The starting design is a nanobody modelled against a SnoaL-like domain-containing protein from Gammaproteobacteria, and it sits on the target mainly through CDR2. The structures and outcomes described here are all predictions, and none rests on a binding measurement.

Target: MTTSETTIRAYIDAYNAFDIGKMCSLMHDDILFENITGEAVNLRTSGLDEFRQTAEQGKVWFSERLQTIKRIEDAGSHNVVEISYTAIVAVDLPNGLKKGDDLSLEGVSHFYITDGKISILRDFS

Starting nanobody: EVQLVESGGGLVQTGDSLRLSCAASGSISLPASMAWFRQAPGKQRELVARVVLYFLHDYADFAKVRFTISRDTAKQTVYLQMSSLRPEDTAVYYCAVTDGGVEYWGQGTQVTVSS

Computed backbone of the complex, before any changes:
Amino acid sequence: MTTSETTIRAYIDAYNAFDIGKMCSLMHDDILFENITGEAVNLRTSGLDEFRQTAEQGKVWFSERLQTIKRIEDAGSHNVVEISYTAIVAVDLPNGLKKGDDLSLEGVSHFYITDGKISILRDFS
Amino acid sequence: EVQLVESGGGLVQTGDSLRLSCAASGSISLPASMAWFRQAPGKQRELVARVVLYFLHDYADFAKVRFTISRDTAKQTVYLQMSSLRPEDTAVYYCAVTDGGVEYWGQGTQVTVSS
Repeated sequence: MTTSETTIRAYIDAYNAFDIGKMCSLMHDDILFENITGEAVNLRTSGLDEFRQTAEQGKVWFSERLQTIKRIEDAGSHNVVEISYTAIVAVDLPNGLKKGDDLSLEGVSHFYITDGKISILRDFS
Repeated sequence: EVQLVESGGGLVQTGDSLRLSCAASGSISLPASMAWFRQAPGKQRELVARVVLYFLHDYADFAKVRFTISRDTAKQTVYLQMSSLRPEDTAVYYCAVTDGGVEYWGQGTQVTVSS
């Protein structure tokens, strides 16, 4: 298992455990995080403080979450990670989902890793 | 108080693409729902697509393959990318936001798809 794969798996384990501190420890101080749909950037954070604030909100919305790695592909400049995502909603949402409802979706994440830490994370949904 | 301004509608031909935008004035929370609805003449208004939390997307069956909703949280703007347009997509498209149990609606933008 490559150093990049070890970092990616550690990040996803921390994500699934709601361990925001561990997630941040695997990132550079100037981390760029983006959530993207098509060509639109839905959300962008720069630096650990902004990333942490966004990541902490996930604890409010979900009581359980699980990213399962389907595939990791080394694309040279980054790793392409295919992910199945499941979660249980912790609060009623305005789309009709109620507390306790489950959801699932498929996604792809691009991990850019420099010196063993994540420098850019792009989640495509 | 939130006001919604739609743009990007117009007259296009079958097979064309079109991108609708809706910008919100005033503060919208991140959990807010932003959505597109459409109403064709003589028909009831129907959901096209909705996004919640910036990444939870719902699509009507007719939109699942051809349309993409997205949200720019920094600009408080929701987009609808429409591809492979058909005459049956002709309608007034409305932007809607639900935030804290309050619904806000735009004035609508006309999309007309000619044969």

Numbering runs sequentially along each chain, without an antibody scheme, and residues are the nanobody's unless marked as the target's. In CDR2, V52, L53, F55 and L56 lie against a largely hydrophobic surface that includes target W61, F62, L93 and L103. Y54 reaches target N35, N42, L43 and W61, and H57 rests on target S125. CDR1 touches target W61 and P94, CDR3 also meets that proline, and framework R71 and T73 hydrogen-bond to target N42.

The first step pairs H57K with G100D, and predicted affinity increases. The histidine only leaned on target S125, whereas the longer lysine hydrogen-bonds to target T37. Position 100, in CDR3, has no persistent contact before or after, so the lysine is the likelier contributor, though neither mutation is tested alone. This variant becomes the parent sequence.

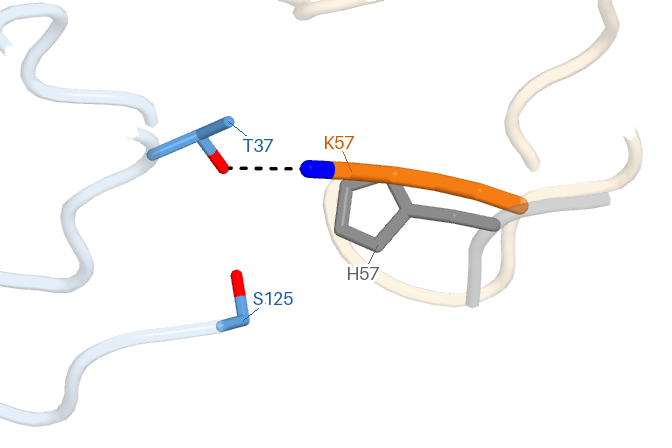
H57K near target T37 and S125, with the old side chain gray, the new one orange and target residues blue. Each close-up shows one of several predicted models, with close polar atoms joined by dashes; the description keeps to bonds found in a majority of the models.

With S33A and R50L, predicted binding is sharply reduced. A33 in CDR1 still touches target P94 and L50 still touches target N95, but leucine cannot make the arginine's hydrogen bond to the N95 backbone. Framework S70 also leaves target T37. The lost polar contact may matter in this pose, and the parent sequence stays.

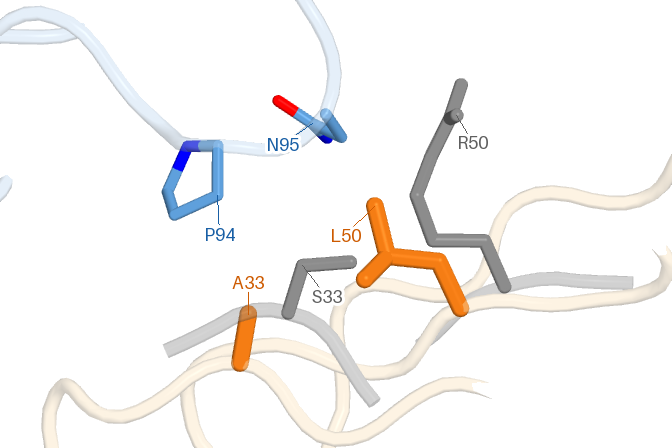
R50L and S33A beside target P94 and N95.

L53F with Y54T is predicted to be beneficial. The larger ring at 53 keeps target W61 and F62 and also reaches L93, as suits an aromatic, nonpolar patch. T54 gives up the tyrosine's contact with target L43 but hydrogen-bonds to target N35 and, through a backbone bond, to S125. K57 gains a bond to the target S125 backbone too. Both mutations are carried forward.

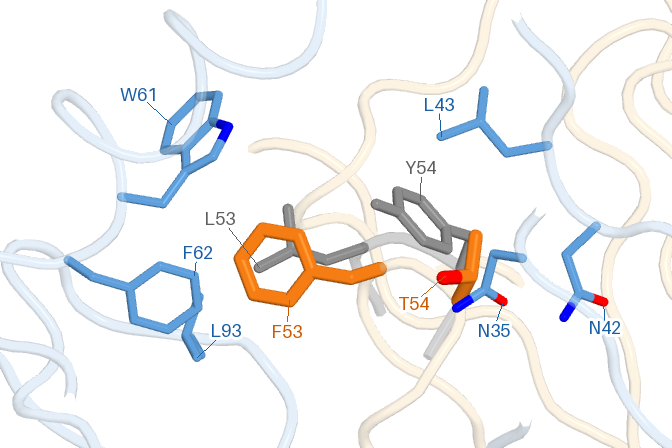
Y54T and L53F among target N35, N42, L43, W61, F62 and L93.

Predicted affinity decreases steeply with F53L and L56F. The variant has no reliable placement on the target, so there are no new contacts to read. It gives up the ring lying on target W61, F62 and L93 while enlarging the residue on target L103, and the two effects cannot be separated.

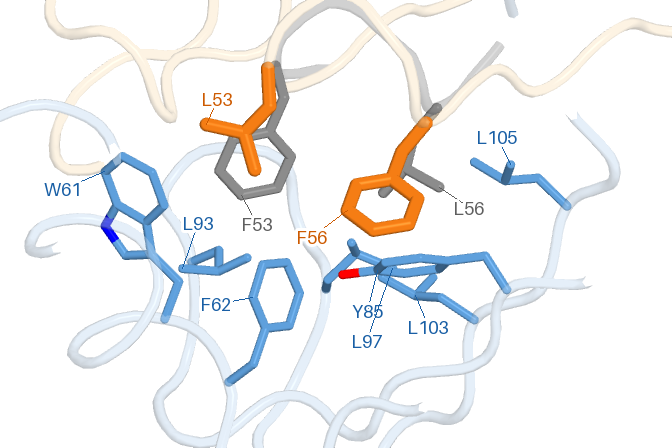
L56F and F53L with target W61, F62, Y85, L93, L97, L103 and L105.

F53M and F55Q together are predicted to be strongly deleterious, and again no convincing complex forms. Both rings that met target F62 are gone, and a polar amide replaces the one that also touched target L105. Loss of hydrophobic cover is a plausible cause.

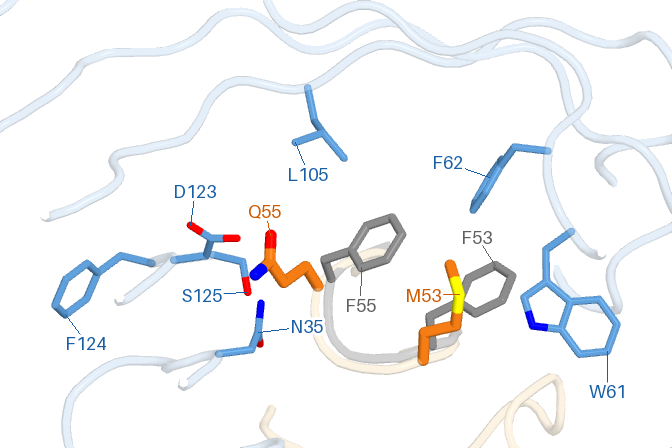
F53M and F55Q, overlaid on the earlier pose, near target W61, F62 and L105.

For P31Y with T54Y, predicted binding is much reduced, and the docking is uncertain. In the parent sequence, P31 of CDR1 rests on target W61 and T54 hydrogen-bonds to target N35. Tyrosine was accommodated at 54 in the starting design, so suspicion falls more on replacing the compact, rigid proline.

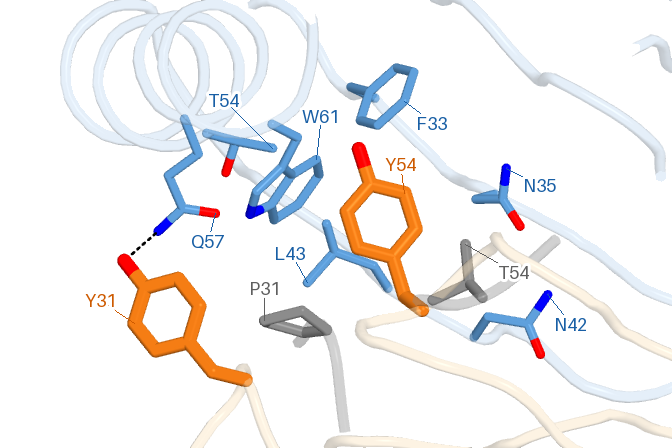
T54Y and P31Y near target N35, N42, L43 and W61.

Combining L30T with F53K brings a large decrease in predicted affinity and leaves no dependable pose. L30 only grazed target Q57, so the more obvious liability is a charged lysine where phenylalanine covered target W61, F62 and L93.

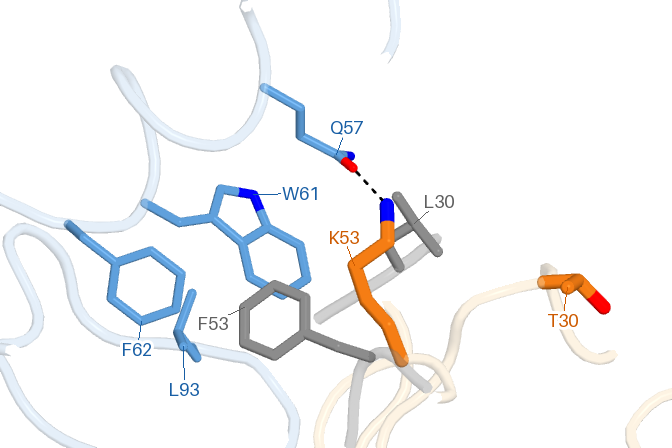
F53K and L30T with target Q57, W61, F62 and L93.

The next step, V52H with F53Q, is predicted to be highly deleterious. V52 had touched target L93 and N95, next to the F53 patch. The nanobody now docks differently, and neither new residue holds a lasting contact, which suggests that these more polar side chains suit the surface poorly.

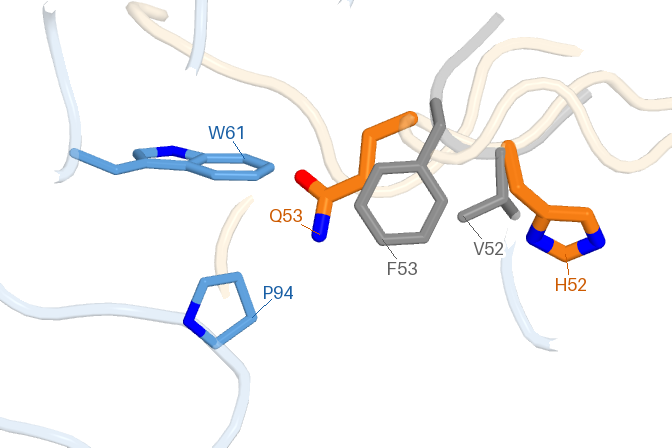
F53Q and V52H near target W61 and P94, with the old binder overlaid on the new pose.

Predicted binding is greatly reduced by F55I and K57E, with no trustworthy arrangement of the chains. Isoleucine is hydrophobic but lacks the flat ring that met target F62 and L105. Glutamate cannot donate the hydrogen bonds that lysine made to target T37 and the S125 backbone. Either loss could be responsible.

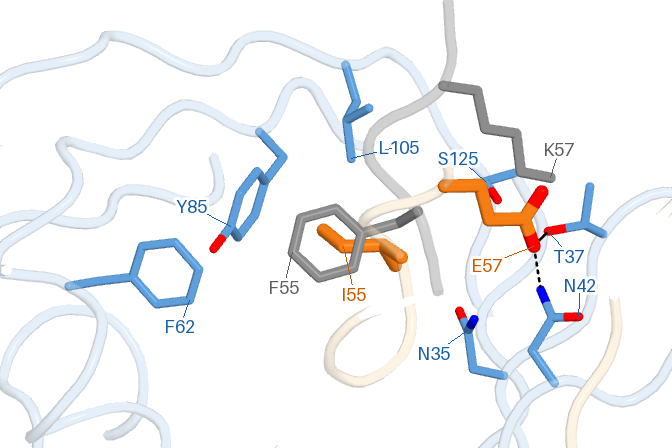
F55I and K57E near target T37, F62, L105 and S125.

P31L plus K57H makes predicted affinity decrease markedly, and the model finds no settled position. The pair removes the proline on target W61 along with the lysine that bridged target T37 and S125. Leucine may lack the proline's hold on loop shape, and histidine the lysine's reach.

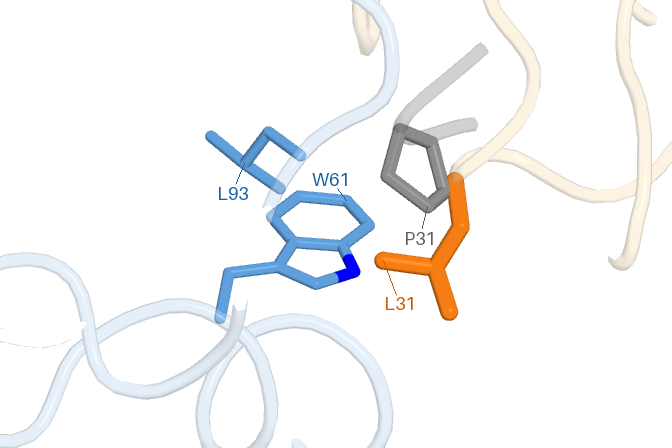
P31L beside target W61 and L93.

With T54Y and L56F, predicted binding is improved. L56 touched only target L103, while F56 spreads across target F62, Y85, L103, S104 and L105. Y54 trades the threonine's hydrogen bonds for packing against target N35 and L43. The pose shifts: F53 reaches target L97, P31 gains a backbone hydrogen bond to target N95, and S33 moves from target P94 to N95, while R50 leaves N95 and V52 leaves target L93.

Each mutation appeared earlier in an unfavorable pair, so context matters. F56 may need F53 or Y54 alongside it. This variant is the new parent sequence.

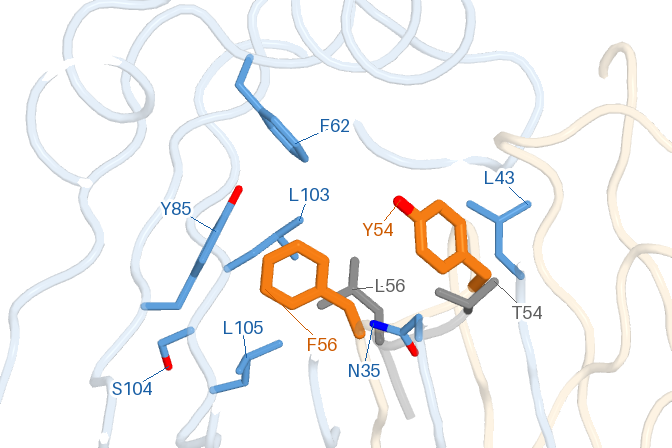
T54Y and L56F among target N35, L43, F62, Y85, L103, S104 and L105.

Y54S with D100Q is predicted to be very deleterious. Serine makes a backbone hydrogen bond to target N42 but loses the ring's packing on target N35 and L43, and F55 comes off target W61 and F62. In the parent's pose, D100 has a main-chain hydrogen bond with target P94, which Q100 scarcely contacts. Since threonine served at 54 earlier, any need for bulk there probably depends on the pose.

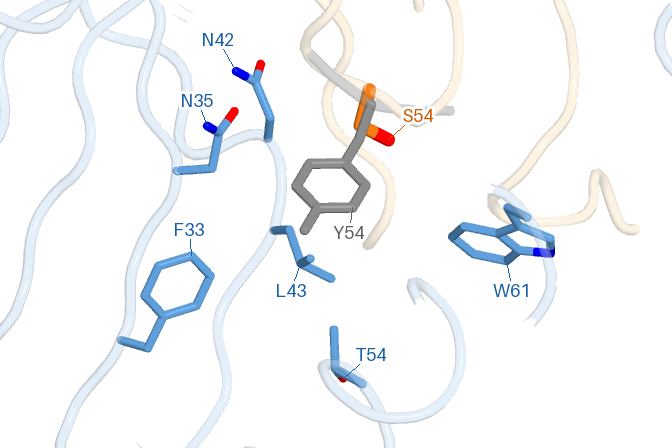
Y54S near target N35, N42, L43 and W61.

Predicted affinity decreases substantially for L30R and F53G. R30 keeps target Q57 but exchanges W61 for V60. Glycine has no side chain to cover target W61, F62, L93 and L97, and only brushes the first two. The nanobody shifts, and new contacts with target N95 from F37 and R50 apparently do not compensate.

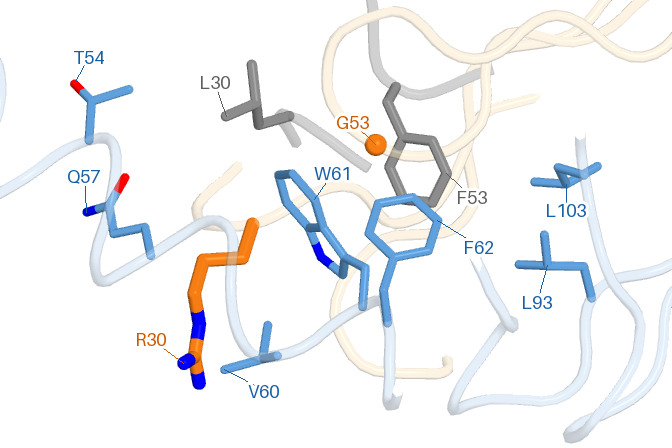
F53G and L30R near target Q57, V60, W61, F62 and L93.

S33D and F56Y leave predicted binding heavily reduced. D33 still meets target N95, but Y56 retains only target L103 and S104, with F55 taking over Y85 and L105. K57 loses its bond to the target S125 backbone. The added hydroxyl may fit badly in this nonpolar site, although the new charge at 33 could contribute.

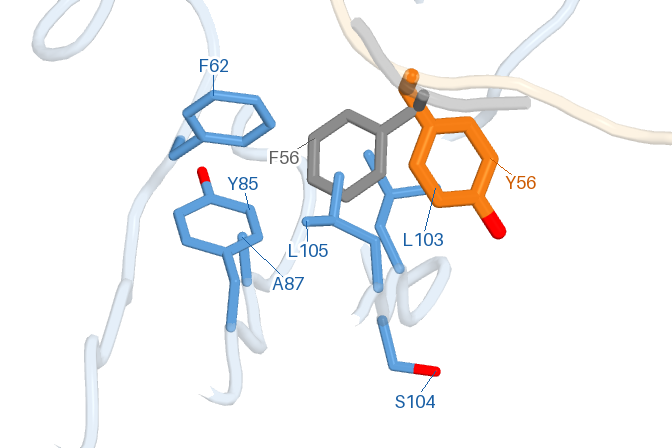
F56Y with target F62, Y85, A87, L103, S104 and L105.

The combination of Y54L and D99S is predicted to be severely deleterious. Leucine keeps target L43 but touches W61 in place of N35, and position 99 loses a marginal contact with target P94. The pose moves, and P31 parts from target W61 and N95. Hydrophobicity alone may not be enough at 54.

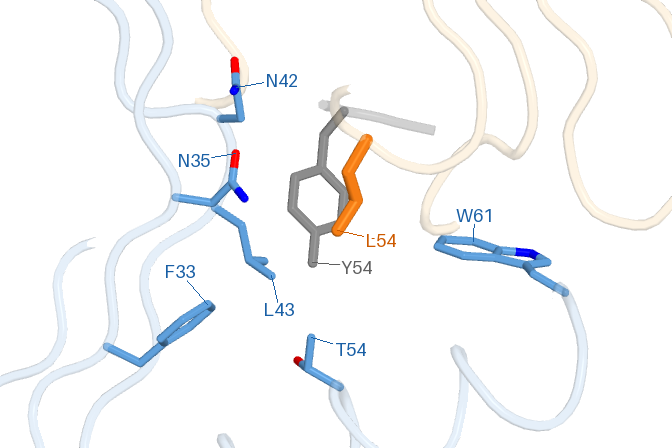
Y54L near target N35, L43 and W61.

When K57H is paired with T98D, predicted affinity decreases considerably. Histidine still hydrogen-bonds to target T37 and touches S125, but the bond to the S125 backbone is gone. In CDR3, D98 makes only glancing contact with target N95, where threonine was seated, and G101 loses its main-chain bond with target P94. F55 and F56 also loosen from target W61 and F62, respectively, so the damage seems spread across both loops.

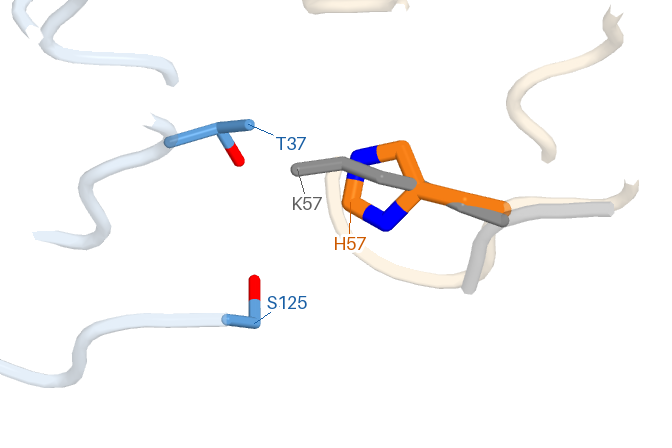
K57H beside target T37 and S125.

Predicted binding is far weaker with S33H and G101M. H33 adds target W61 and L93 to the serine's contact with N95, but M101 forfeits the glycine's main-chain bond with target P94. The pose shifts, costing L30 its contact with target W61 and P31 its bond to N95. Larger side chains may push these loops out of register.

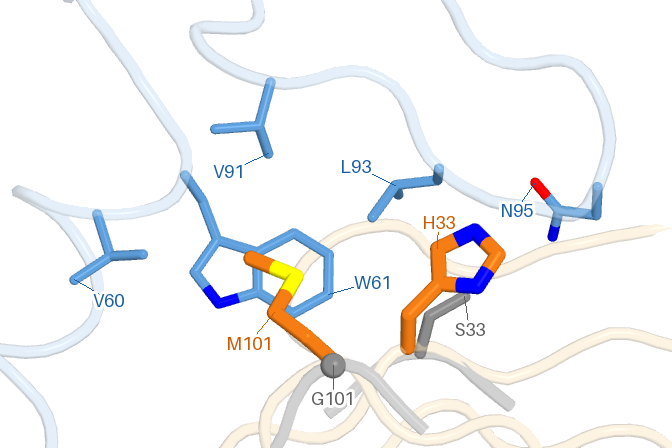
S33H and G101M near target W61, L93 and N95, with the old binder overlaid on the new pose.

F53M with Y54M is predicted to be strongly deleterious and yields no credible docking. Flexible chains replace the rings that covered target W61, F62, L93 and L97 on one side and N35 and L43 on the other, so shape probably counts as well as hydrophobicity.

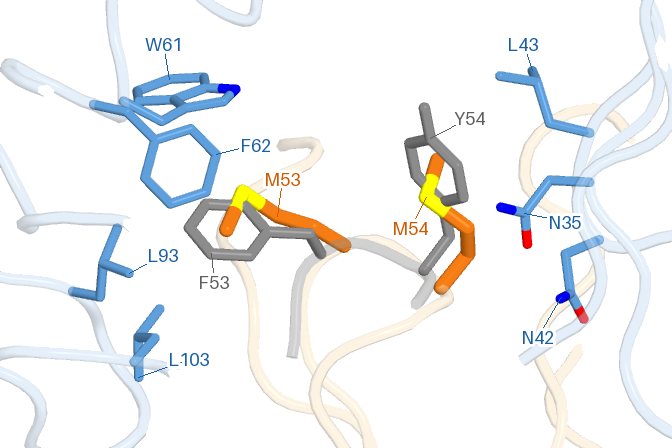
Y54M and F53M among target N35, L43, W61, F62 and L93.

With S33P and F56W, predicted affinity decreases sharply. Tryptophan keeps the phenylalanine's partners and adds target T86 and A87, but the pose shifts. P33 moves from target N95 to W61, and L30 loses W61 while P31 loses its bond to N95. The wider contact at 56 does not explain the result; the rearrangement of CDR1 might.

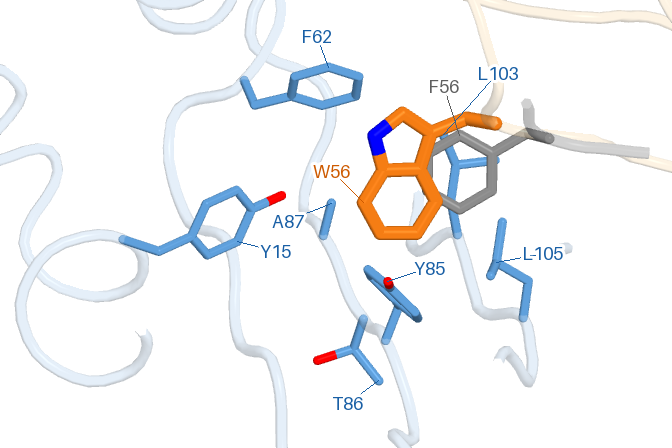
F56W with target F62, Y85, T86, A87, L103 and L105.

The best design is therefore the parent sequence established by T54Y and L56F. It differs from the start by L53F, L56F, H57K and G100D, with tyrosine restored at 54. Its predicted binding is greatly improved, and its interface is modelled with confidence.

Final nanobody: EVQLVESGGGLVQTGDSLRLSCAASGSISLPASMAWFRQAPGKQRELVARVVFYFFKDYADFAKVRFTISRDTAKQTVYLQMSSLRPEDTAVYYCAVTDDGVEYWGQGTQVTVSS

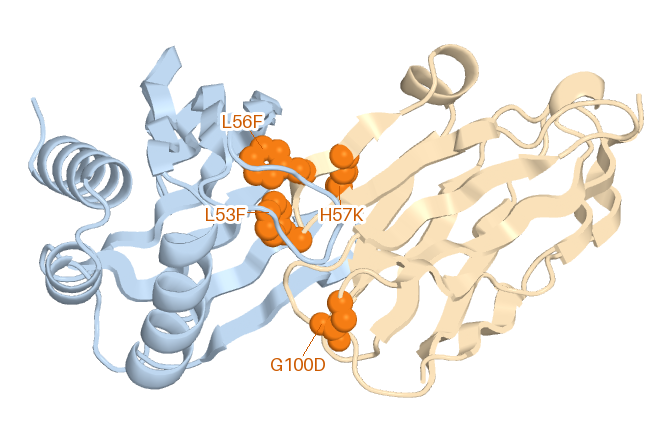
The final complex, with the target pale blue, the nanobody pale orange and side chains that differ from the start shown as orange spheres.

On this target, the predictions favor an aromatic CDR2: F53 over target W61, F62, L93 and L97, F55 against W61 and F62, and F56 on the patch formed by F62, Y85, L103 and L105. Tyrosine at 54 covers target N35 and L43, although threonine serves while 56 is leucine. At the polar edge they favor lysine at 57, donating hydrogen bonds to target T37 and the S125 backbone.

Around that core, L30 and P31 lie on target W61, compact S33, V52 and T98 meet target N95, the main chain at D100 and G101 bonds to target P94, and the framework holds target N42. The predictions disfavor polar, flexible or smaller replacements for F53 and F55, tyrosine or tryptophan at 56, and changes that disturb P31, S33 or the CDR3 backbone. Because mutations always came in pairs, each single-position preference remains an inference.